A binder for this site has to cover exposed hydrophobic side chains while accommodating the acidic and polar groups around them, on a surface formed mostly by helices. The target is a putative RNA-binding protein of the YhbY family from Parascardovia denticolens, possibly a single domain of it, and the binder is a nanobody. Every structure here is a prediction, and every binding outcome is inferred from those structures without any measurement.

Target: MARPLTKTQLKTLKTMAMPLKPLLIIGKNNVTDAVVKQAFGLLAQKELIKIQVLADTSEVTVKEAAEDLAGQLGATVVSAMGNRAVLFKRSSRKDIEHIKLGA

Starting nanobody: QVQLVESGGGLVQAGGSLRLSCAASGLTFSSYVFGWFRQAPGKEREFVAAIARFGVTYYADSVKGRFTISRDNSKNTQYLQMNSLKPEDTAVYYCAAGTSGRLYREKYVDYWGQGTQVTVSS

Folding the sequences together gives this model.
């Protein structure tokens, strides 16, 4: 487990996440096995992803889904507001450009 | 019908070790988060450890560094290795299973074992 993110690092991640499109959609089946596997791969490649919960069909709130995924994946919930959330996890892959967060 | 069956409890001297096992049946093991809770006499049941489906582990502060949770999907079994045991670890230990990454809260536990007694003597 990496060190907890500072307030400054979280703010930086929130700013970086503003233009992101959701890459993961959670619908009527909520946080499924397939969703967890997708999130695992996306975080390994991109480190910072936005997810969307379809309010019309899902029984979970965006906060519940984000916290569930973060708990399963060892990720940080950067934000969870409205029907969208942002997750961050430092990747151990060496073939990607890692997000720089400073001190 | 889901069943969680704990084993490995018993009496051990302080400083000793025990390994608890929890065999699961009636569920798709690889799709579950597993954990352990414990309850000492006169106290509320408390979270001990959890292991998520991709191997991420979580520990209560009181056991961190001494206990190790693991899982073997091929045997449908999860384990709690308890080292450097203290009298304060004396409790009934319960296997827990659920599909949420927030298994450290009892509200997210879908299934419980019957419990196994661990007694650590001075």
């Amino acid at each position: 487990m990496a060190r907890p993110l500072t307030k400054t690092q979280l703010k930086t991640l929130k700013t970086m996440a503003m233009p992101l499109k959701p890459l993961l959609i959670i619908g009527k089946n909520n946080v499924t096995d397939a969703v967890v596997k997708q999130a695992f791969g996306l975080l390994a490649q991109k480190e910072l992803i936005k997810i969307q919960v379809l309010a019309d069909t899902s029984e979970v709130t965006v906060k519940e889904a984000a916290e569930d995924l973060a708990g399963q994946l060892g990720a940080t919930v950067v934000s969870a507001m409205g029907n969208r959330a942002v997750l961050f996890k430092r990747s151990s892959r060496k073939d990607i450009e890692h997000i720089k967060l400073g001190a | 019908q889901v069943q969680l069956v704990e084993s490995g409890g018993g009496l051990v001297q302080a400083g000793g070790s025990l390994r608890l096992s929890c065999a699961a049946s009636g569920l798709t093991f690889s799709s579950y988060v597993f954990g352990w809770f414990r309850q000492a006499p006169g106290k509320e049941r408390e979270f001990v450890a959890a292991i998520a489906r991709f191997g991420v582990t979580y520990y209560a502060d009181s056991v961190k560094g001494r206990f190790t949770i693991s899982r073997d999907n091929s045997k449908n079994t999860q384990y709690l290795q308890m080292n450097s045991l203290k009298p304060e670890d004396t409790a009934v230990y319960y296997c827990a299973a659920g599909t949420s990454g927030r298994l450290y809260r009892e509200k997210y536990v879908d299934y419980w074992g019957q419990g196994t007694q661990v007694t650590v003597s001075s």

Residues are numbered sequentially along each chain, without an antibody numbering scheme. Edits are always in the nanobody, and each mutant is built on and compared with the current lead, initially the starting design.

The first mutant changes serine 31 to threonine in CDR1 and arginine 105 to leucine in CDR3. Ser31 grazes the target's Asp33, while Arg105 has no lasting contact. The pair is predicted to improve binding and becomes the current lead. The new residues engage the target no more than the old ones, so contacts leave the gain unexplained.

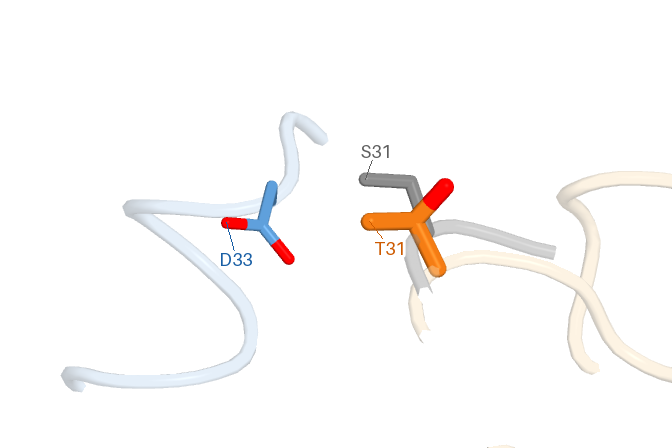
Serine 31 to threonine near target Asp33, with the old side chain gray, the new one orange and target residues blue. Throughout, dashed lines are the polar contacts of just the one model drawn; some don't hold up in repeat predictions, and the text doesn't count them.

Next come phenylalanine 54 to tyrosine in CDR2 and glutamate 106 to alanine in CDR3. Phe54 rests on the target's Val36, Phe40 and Leu73; Glu106 makes no regular contact. The result is a predicted gain, and both edits are kept. Tyr54 holds Phe40 and Leu73 but leaves Val36, Ala106 stays clear, and binder Val33 gains packing against target Gln72. An aromatic ring plausibly suits this hydrophobic patch, though neither edit can be credited alone.

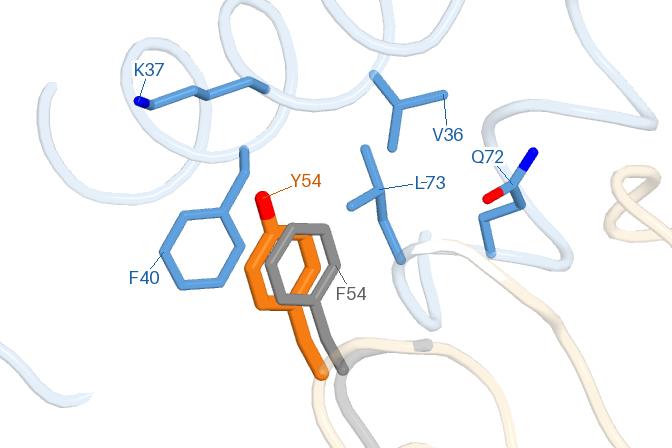
Phenylalanine 54 to tyrosine, with target Val36, Phe40 and Leu73.

Tyrosine 54 to phenylalanine is then paired with tyrosine 58 to histidine, also in CDR2. Tyr54 covers target Phe40 and Leu73, while Tyr58 lies on Gly71 and hydrogen-bonds to the backbone of Ala70 and Gly71. Predicted binding is essentially unchanged, so the current lead stays. Phe54 covers the same residues, and His58 keeps the Gly71 contacts without the Ala70 bond, suggesting that the rings are reasonable substitutes.

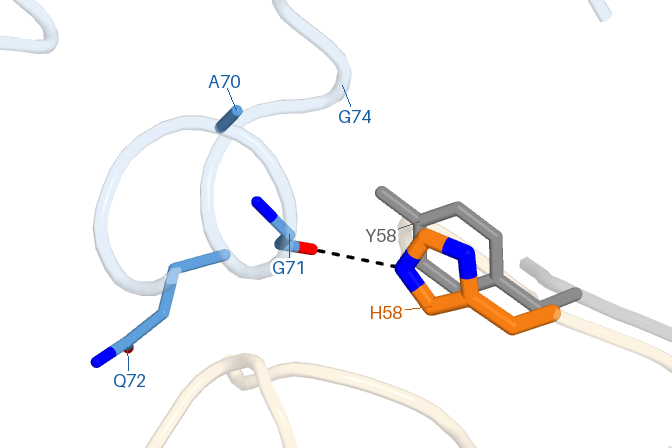
Tyrosine 58 to histidine, with target Ala70 and Gly71.

Another mutant combines threonine 31 to asparagine, at the edge of target Asp33, with tyrosine 54 to valine, over Phe40 and Leu73. It is predicted to impair binding severely. Asn31 still only brushes Asp33. Val54 touches Val36 and Phe40 but not Leu73, and binder Arg53 loses its salt bridge to Asp33. The shorter side chain may fill the patch poorly and unsettle its neighbor.

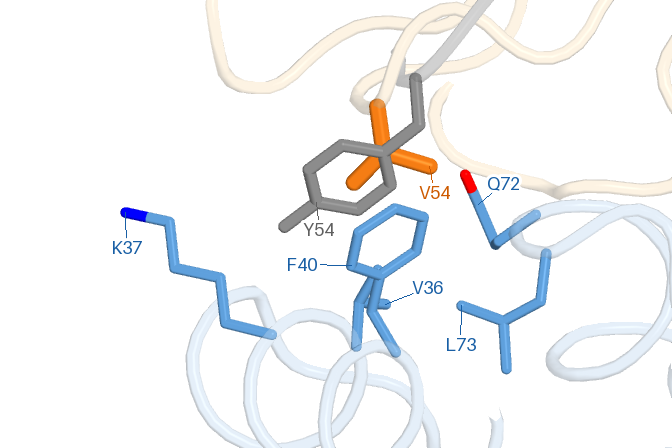
Tyrosine 54 to valine, with target Val36, Phe40 and Leu73.

Tyrosine 58 to histidine returns alongside tyrosine 104 to aspartate and alanine 106 to glycine in CDR3. Of the old residues, only Tyr58 consistently touches the target, at Ala70 and Gly71. These edits are predicted to stabilize the complex, and all enter the current lead. His58 packs against Gly71 and bonds to its backbone, while binder Val56 gains contact with target Gln72. Asp104 and Gly106 stay off the target, so any contribution from them is probably indirect.

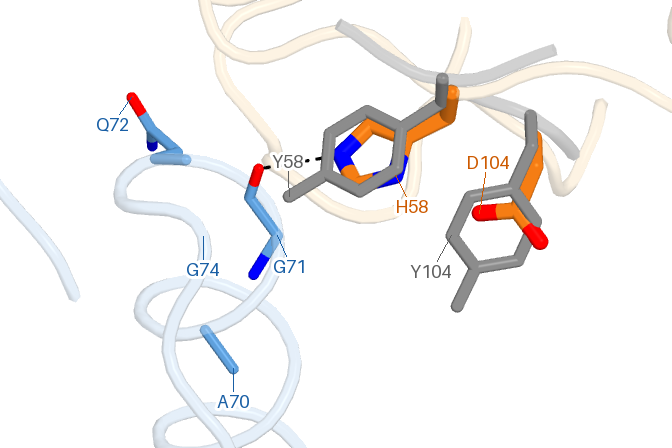
Tyrosine 58 to histidine and tyrosine 104 to aspartate, with target Ala70, Gly71 and Gln72.

Threonine 31 to asparagine is now joined by glycine 101 to histidine and tyrosine 108 to histidine in CDR3. Thr31 and Tyr108 skim target Asp33 and Glu64, respectively, and the Gly101 backbone hydrogen-bonds to Asp68. A large predicted loss follows, with no reliable binding pose. One possibility is that a side chain at 101 obstructs the loop's close approach to the helix.

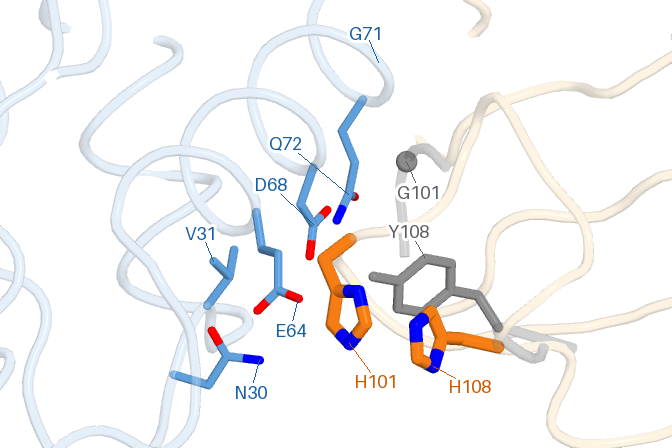
Glycine 101 to histidine and tyrosine 108 to histidine, overlaid on the earlier pose, with target Glu64 and Asp68.

Threonine 31 to lysine and serine 100 to arginine, the latter in CDR3, add positive charge. Thr31 lightly touches target Asp33, as Ser100 does Asp68 and Gln72. The mutant is predicted to destabilize the complex greatly. Lys31 and Arg100 pack against Asp33 and Asp68 without forming salt bridges. Binder Arg53 loses its Val36 packing and Gln72 hydrogen bond and sits near target Lys37, where like charges may repel.

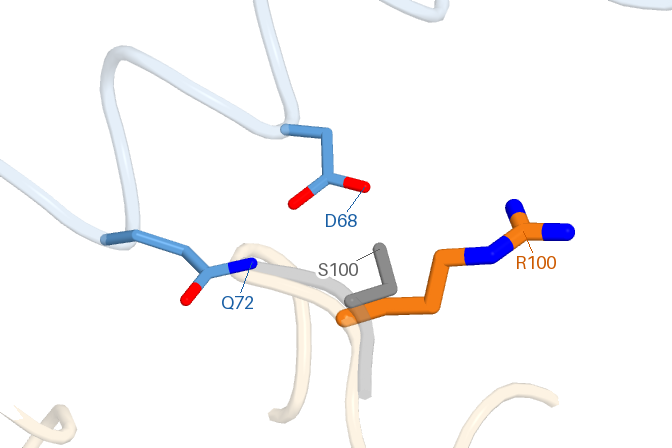
Serine 100 to arginine, with target Asp68 and Gln72.

The next edits are valine 33 to threonine in CDR1, tyrosine 54 to isoleucine and serine 100 to histidine. Val33 leans on target Gln72, Tyr54 on Phe40 and Leu73, and Ser100 faintly on Asp68 and Gln72. Together they are predicted to impair binding. His100 bonds to the Glu64 backbone and packs against Glu67 and Asp68, but Thr33 scarcely reaches Gln72, and Ile54 trades Leu73 for Val36. The lost packing may outweigh the additions.

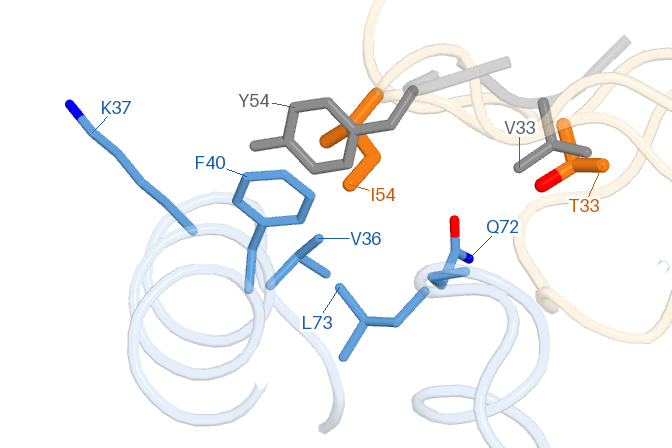
Tyrosine 54 to isoleucine and valine 33 to threonine, with target Val36, Phe40, Gln72 and Leu73.

Valine 33 to proline and serine 100 to phenylalanine alter the same positions beside target Gln72, where Val33 packs and Ser100 only grazes. The predicted loss is large, and no dependable pose emerges. Proline could distort CDR1, or phenylalanine could crowd the interface.

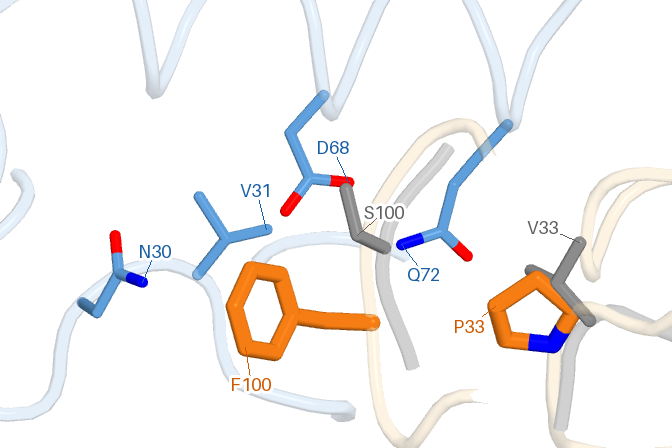
Serine 100 to phenylalanine and valine 33 to proline, overlaid on the earlier pose, with target Asp68 and Gln72.

Arginine 53 to leucine in CDR2 comes with arginine 102 to histidine in CDR3 and tyrosine 108 to tryptophan. Arg53 forms a salt bridge with target Asp33, packs against Val36 and hydrogen-bonds to Gln72. Arg102 pairs with Glu67, and Tyr108 brushes Glu64. The combination is predicted to impair binding drastically and cannot be placed with confidence. Neither leucine nor a mostly neutral histidine replaces arginine's charge, a likely cause.

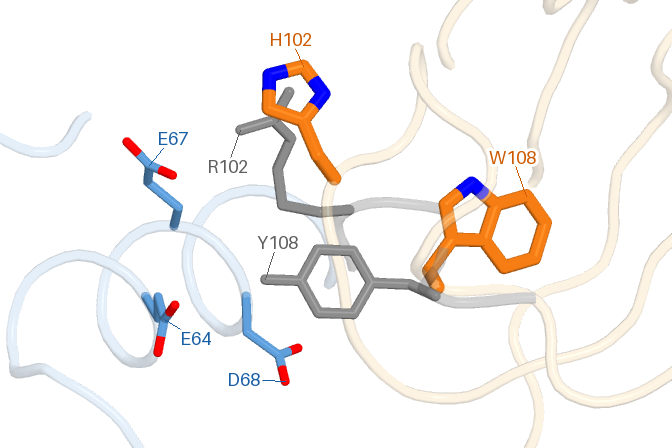
Arginine 102 to histidine and tyrosine 108 to tryptophan, overlaid on the earlier pose, with target Glu64 and Glu67.

Within CDR2, alanine 52 to proline accompanies tyrosine 54 to phenylalanine and histidine 58 to tyrosine. Ala52 touches target Gln72, Tyr54 covers Phe40 and Leu73, and His58 holds Gly71. This mutant is predicted to destabilize the complex substantially. Pro52 adds Gly71 packing, and Phe54 adds Val36 and a backbone bond to Gln72, but Tyr58 loses steady contact. Since Phe54 and Tyr58 both appear in earlier leads, loop reshaping by proline is the main suspect.

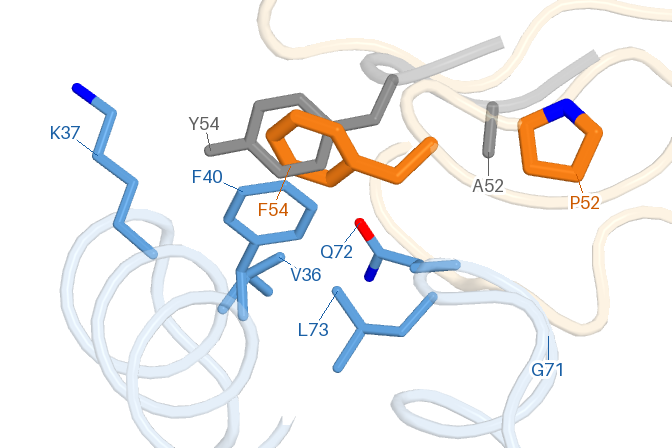
Tyrosine 54 to phenylalanine and alanine 52 to proline, with target Phe40, Gly71, Gln72 and Leu73.

In CDR3, serine 100 to tyrosine and arginine 102 to asparagine replace a light touch on target Asp68 and Gln72 and the salt bridge to Glu67. The outcome is a steep predicted loss. Tyr100 packs along Glu64, Glu67 and Asp68 and bonds to the helix backbone, but Asn102 disengages and binder Val33 leaves Gln72. The new contacts apparently cannot compensate.

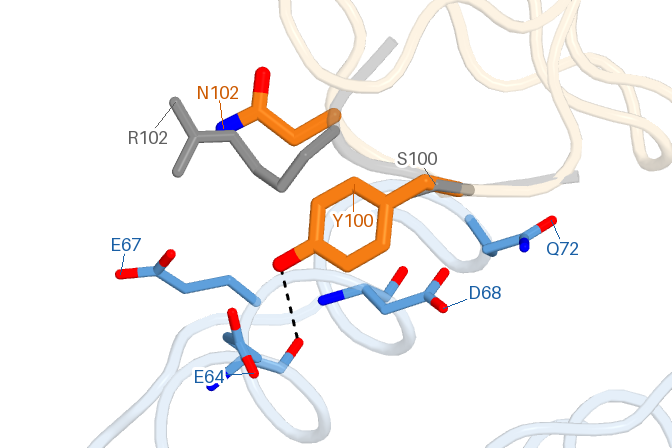
Serine 100 to tyrosine and arginine 102 to asparagine, with target Glu64, Glu67 and Asp68.

Arginine 53 to asparagine, glycine 101 to serine and arginine 102 to histidine affect the residues that hold target Asp33, Asp68 and Glu67, respectively. They are predicted to impair binding heavily, leaving no trustworthy pose. Removing the positive charges could explain this, so the serine's own effect is unknown.

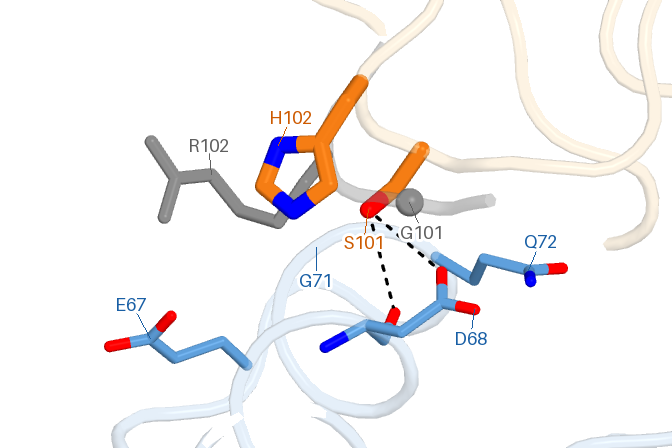
Glycine 101 to serine and arginine 102 to histidine, with target Glu67 and Asp68.

Arginine 53 to tyrosine is tried with tyrosine 54 to isoleucine. Arg53 spans target Asp33, Val36 and Gln72, and Tyr54 sits on Phe40 and Leu73. A major predicted loss results. Ile54 preserves that packing and binder Thr31 gains a hydrogen bond to Asp33, but Tyr53 finds no stable partner. The missing arginine interactions are the likelier cause.

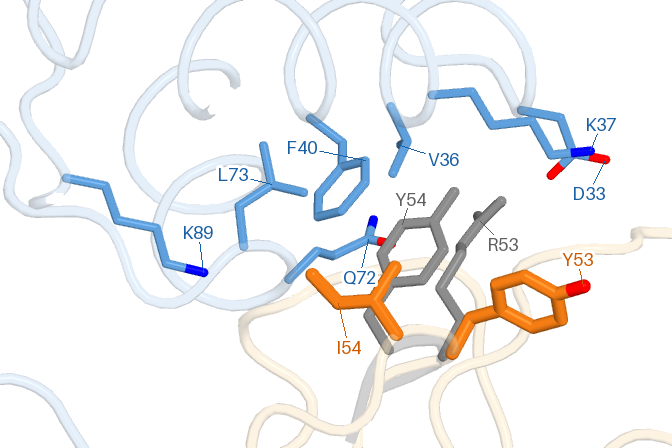
Tyrosine 54 to isoleucine and arginine 53 to tyrosine, with target Asp33, Val36, Phe40 and Leu73.

Alanine 52 to lysine and glycine 101 to alanine enlarge residues that meet target Gln72 and Asp68, respectively. They are predicted to destabilize the complex severely, and the pose becomes uncertain. Either position may lack room for a bigger side chain.

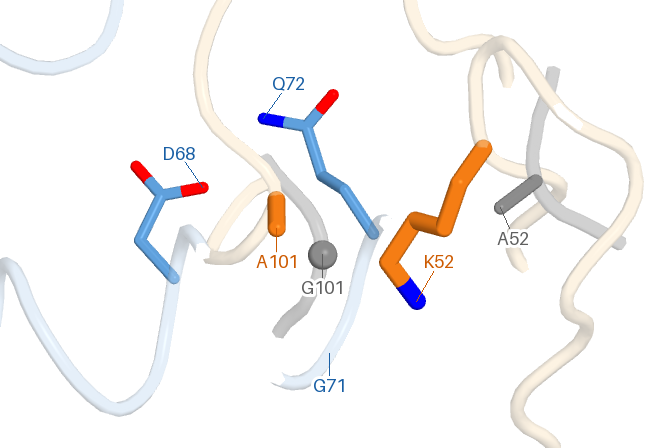
Glycine 101 to alanine and alanine 52 to lysine, with target Asp68, Gly71 and Gln72.

Arginine 53 to serine and arginine 102 to aspartate change the partners of target Asp33 and Glu67. The predicted loss is again large, with no convincing pose. Serine cannot form a salt bridge, and aspartate would probably repel Glu67.

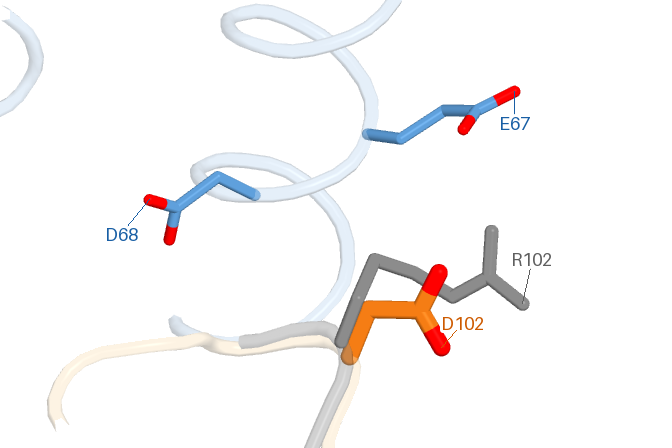
Arginine 102 to aspartate, overlaid on the earlier pose, with target Glu67 and Asp68.

The best design overall is the fifth mutant, carrying Thr31, Tyr54, His58, Asp104, Leu105 and Gly106. It is predicted to bind far better than the starting nanobody, with a confidently modelled interface.

Final nanobody: QVQLVESGGGLVQAGGSLRLSCAASGLTFSTYVFGWFRQAPGKEREFVAAIARYGVTHYADSVKGRFTISRDNSKNTQYLQMNSLKPEDTAVYYCAAGTSGRLDLGKYVDYWGQGTQVTVSS

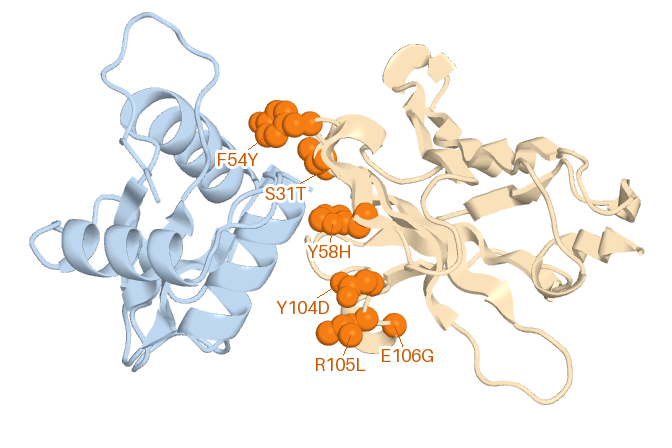
The final complex, with the target pale blue, the binder pale orange and side chains that differ from the start as orange spheres.

The predictions favor a binder with arginines at 53 and 102, facing target Asp33 and Glu67, and an aromatic ring at 54 over Phe40 and Leu73. They favor compact Val33, Ala52 and Val56 around target Gln72, and histidine or tyrosine at 58 against Gly71. In CDR3, the backbones of Thr99 and Gly101 bond to target Gln72 and Asp68, and small residues are preferred at 100 and 101. Because every mutant combines edits, individual assignments remain inferences. The changes to avoid are replacing either arginine, putting valine or isoleucine at 54, introducing proline at 33 or 52, and adding bulk at 52, 100 or 101, even where it brings new contacts.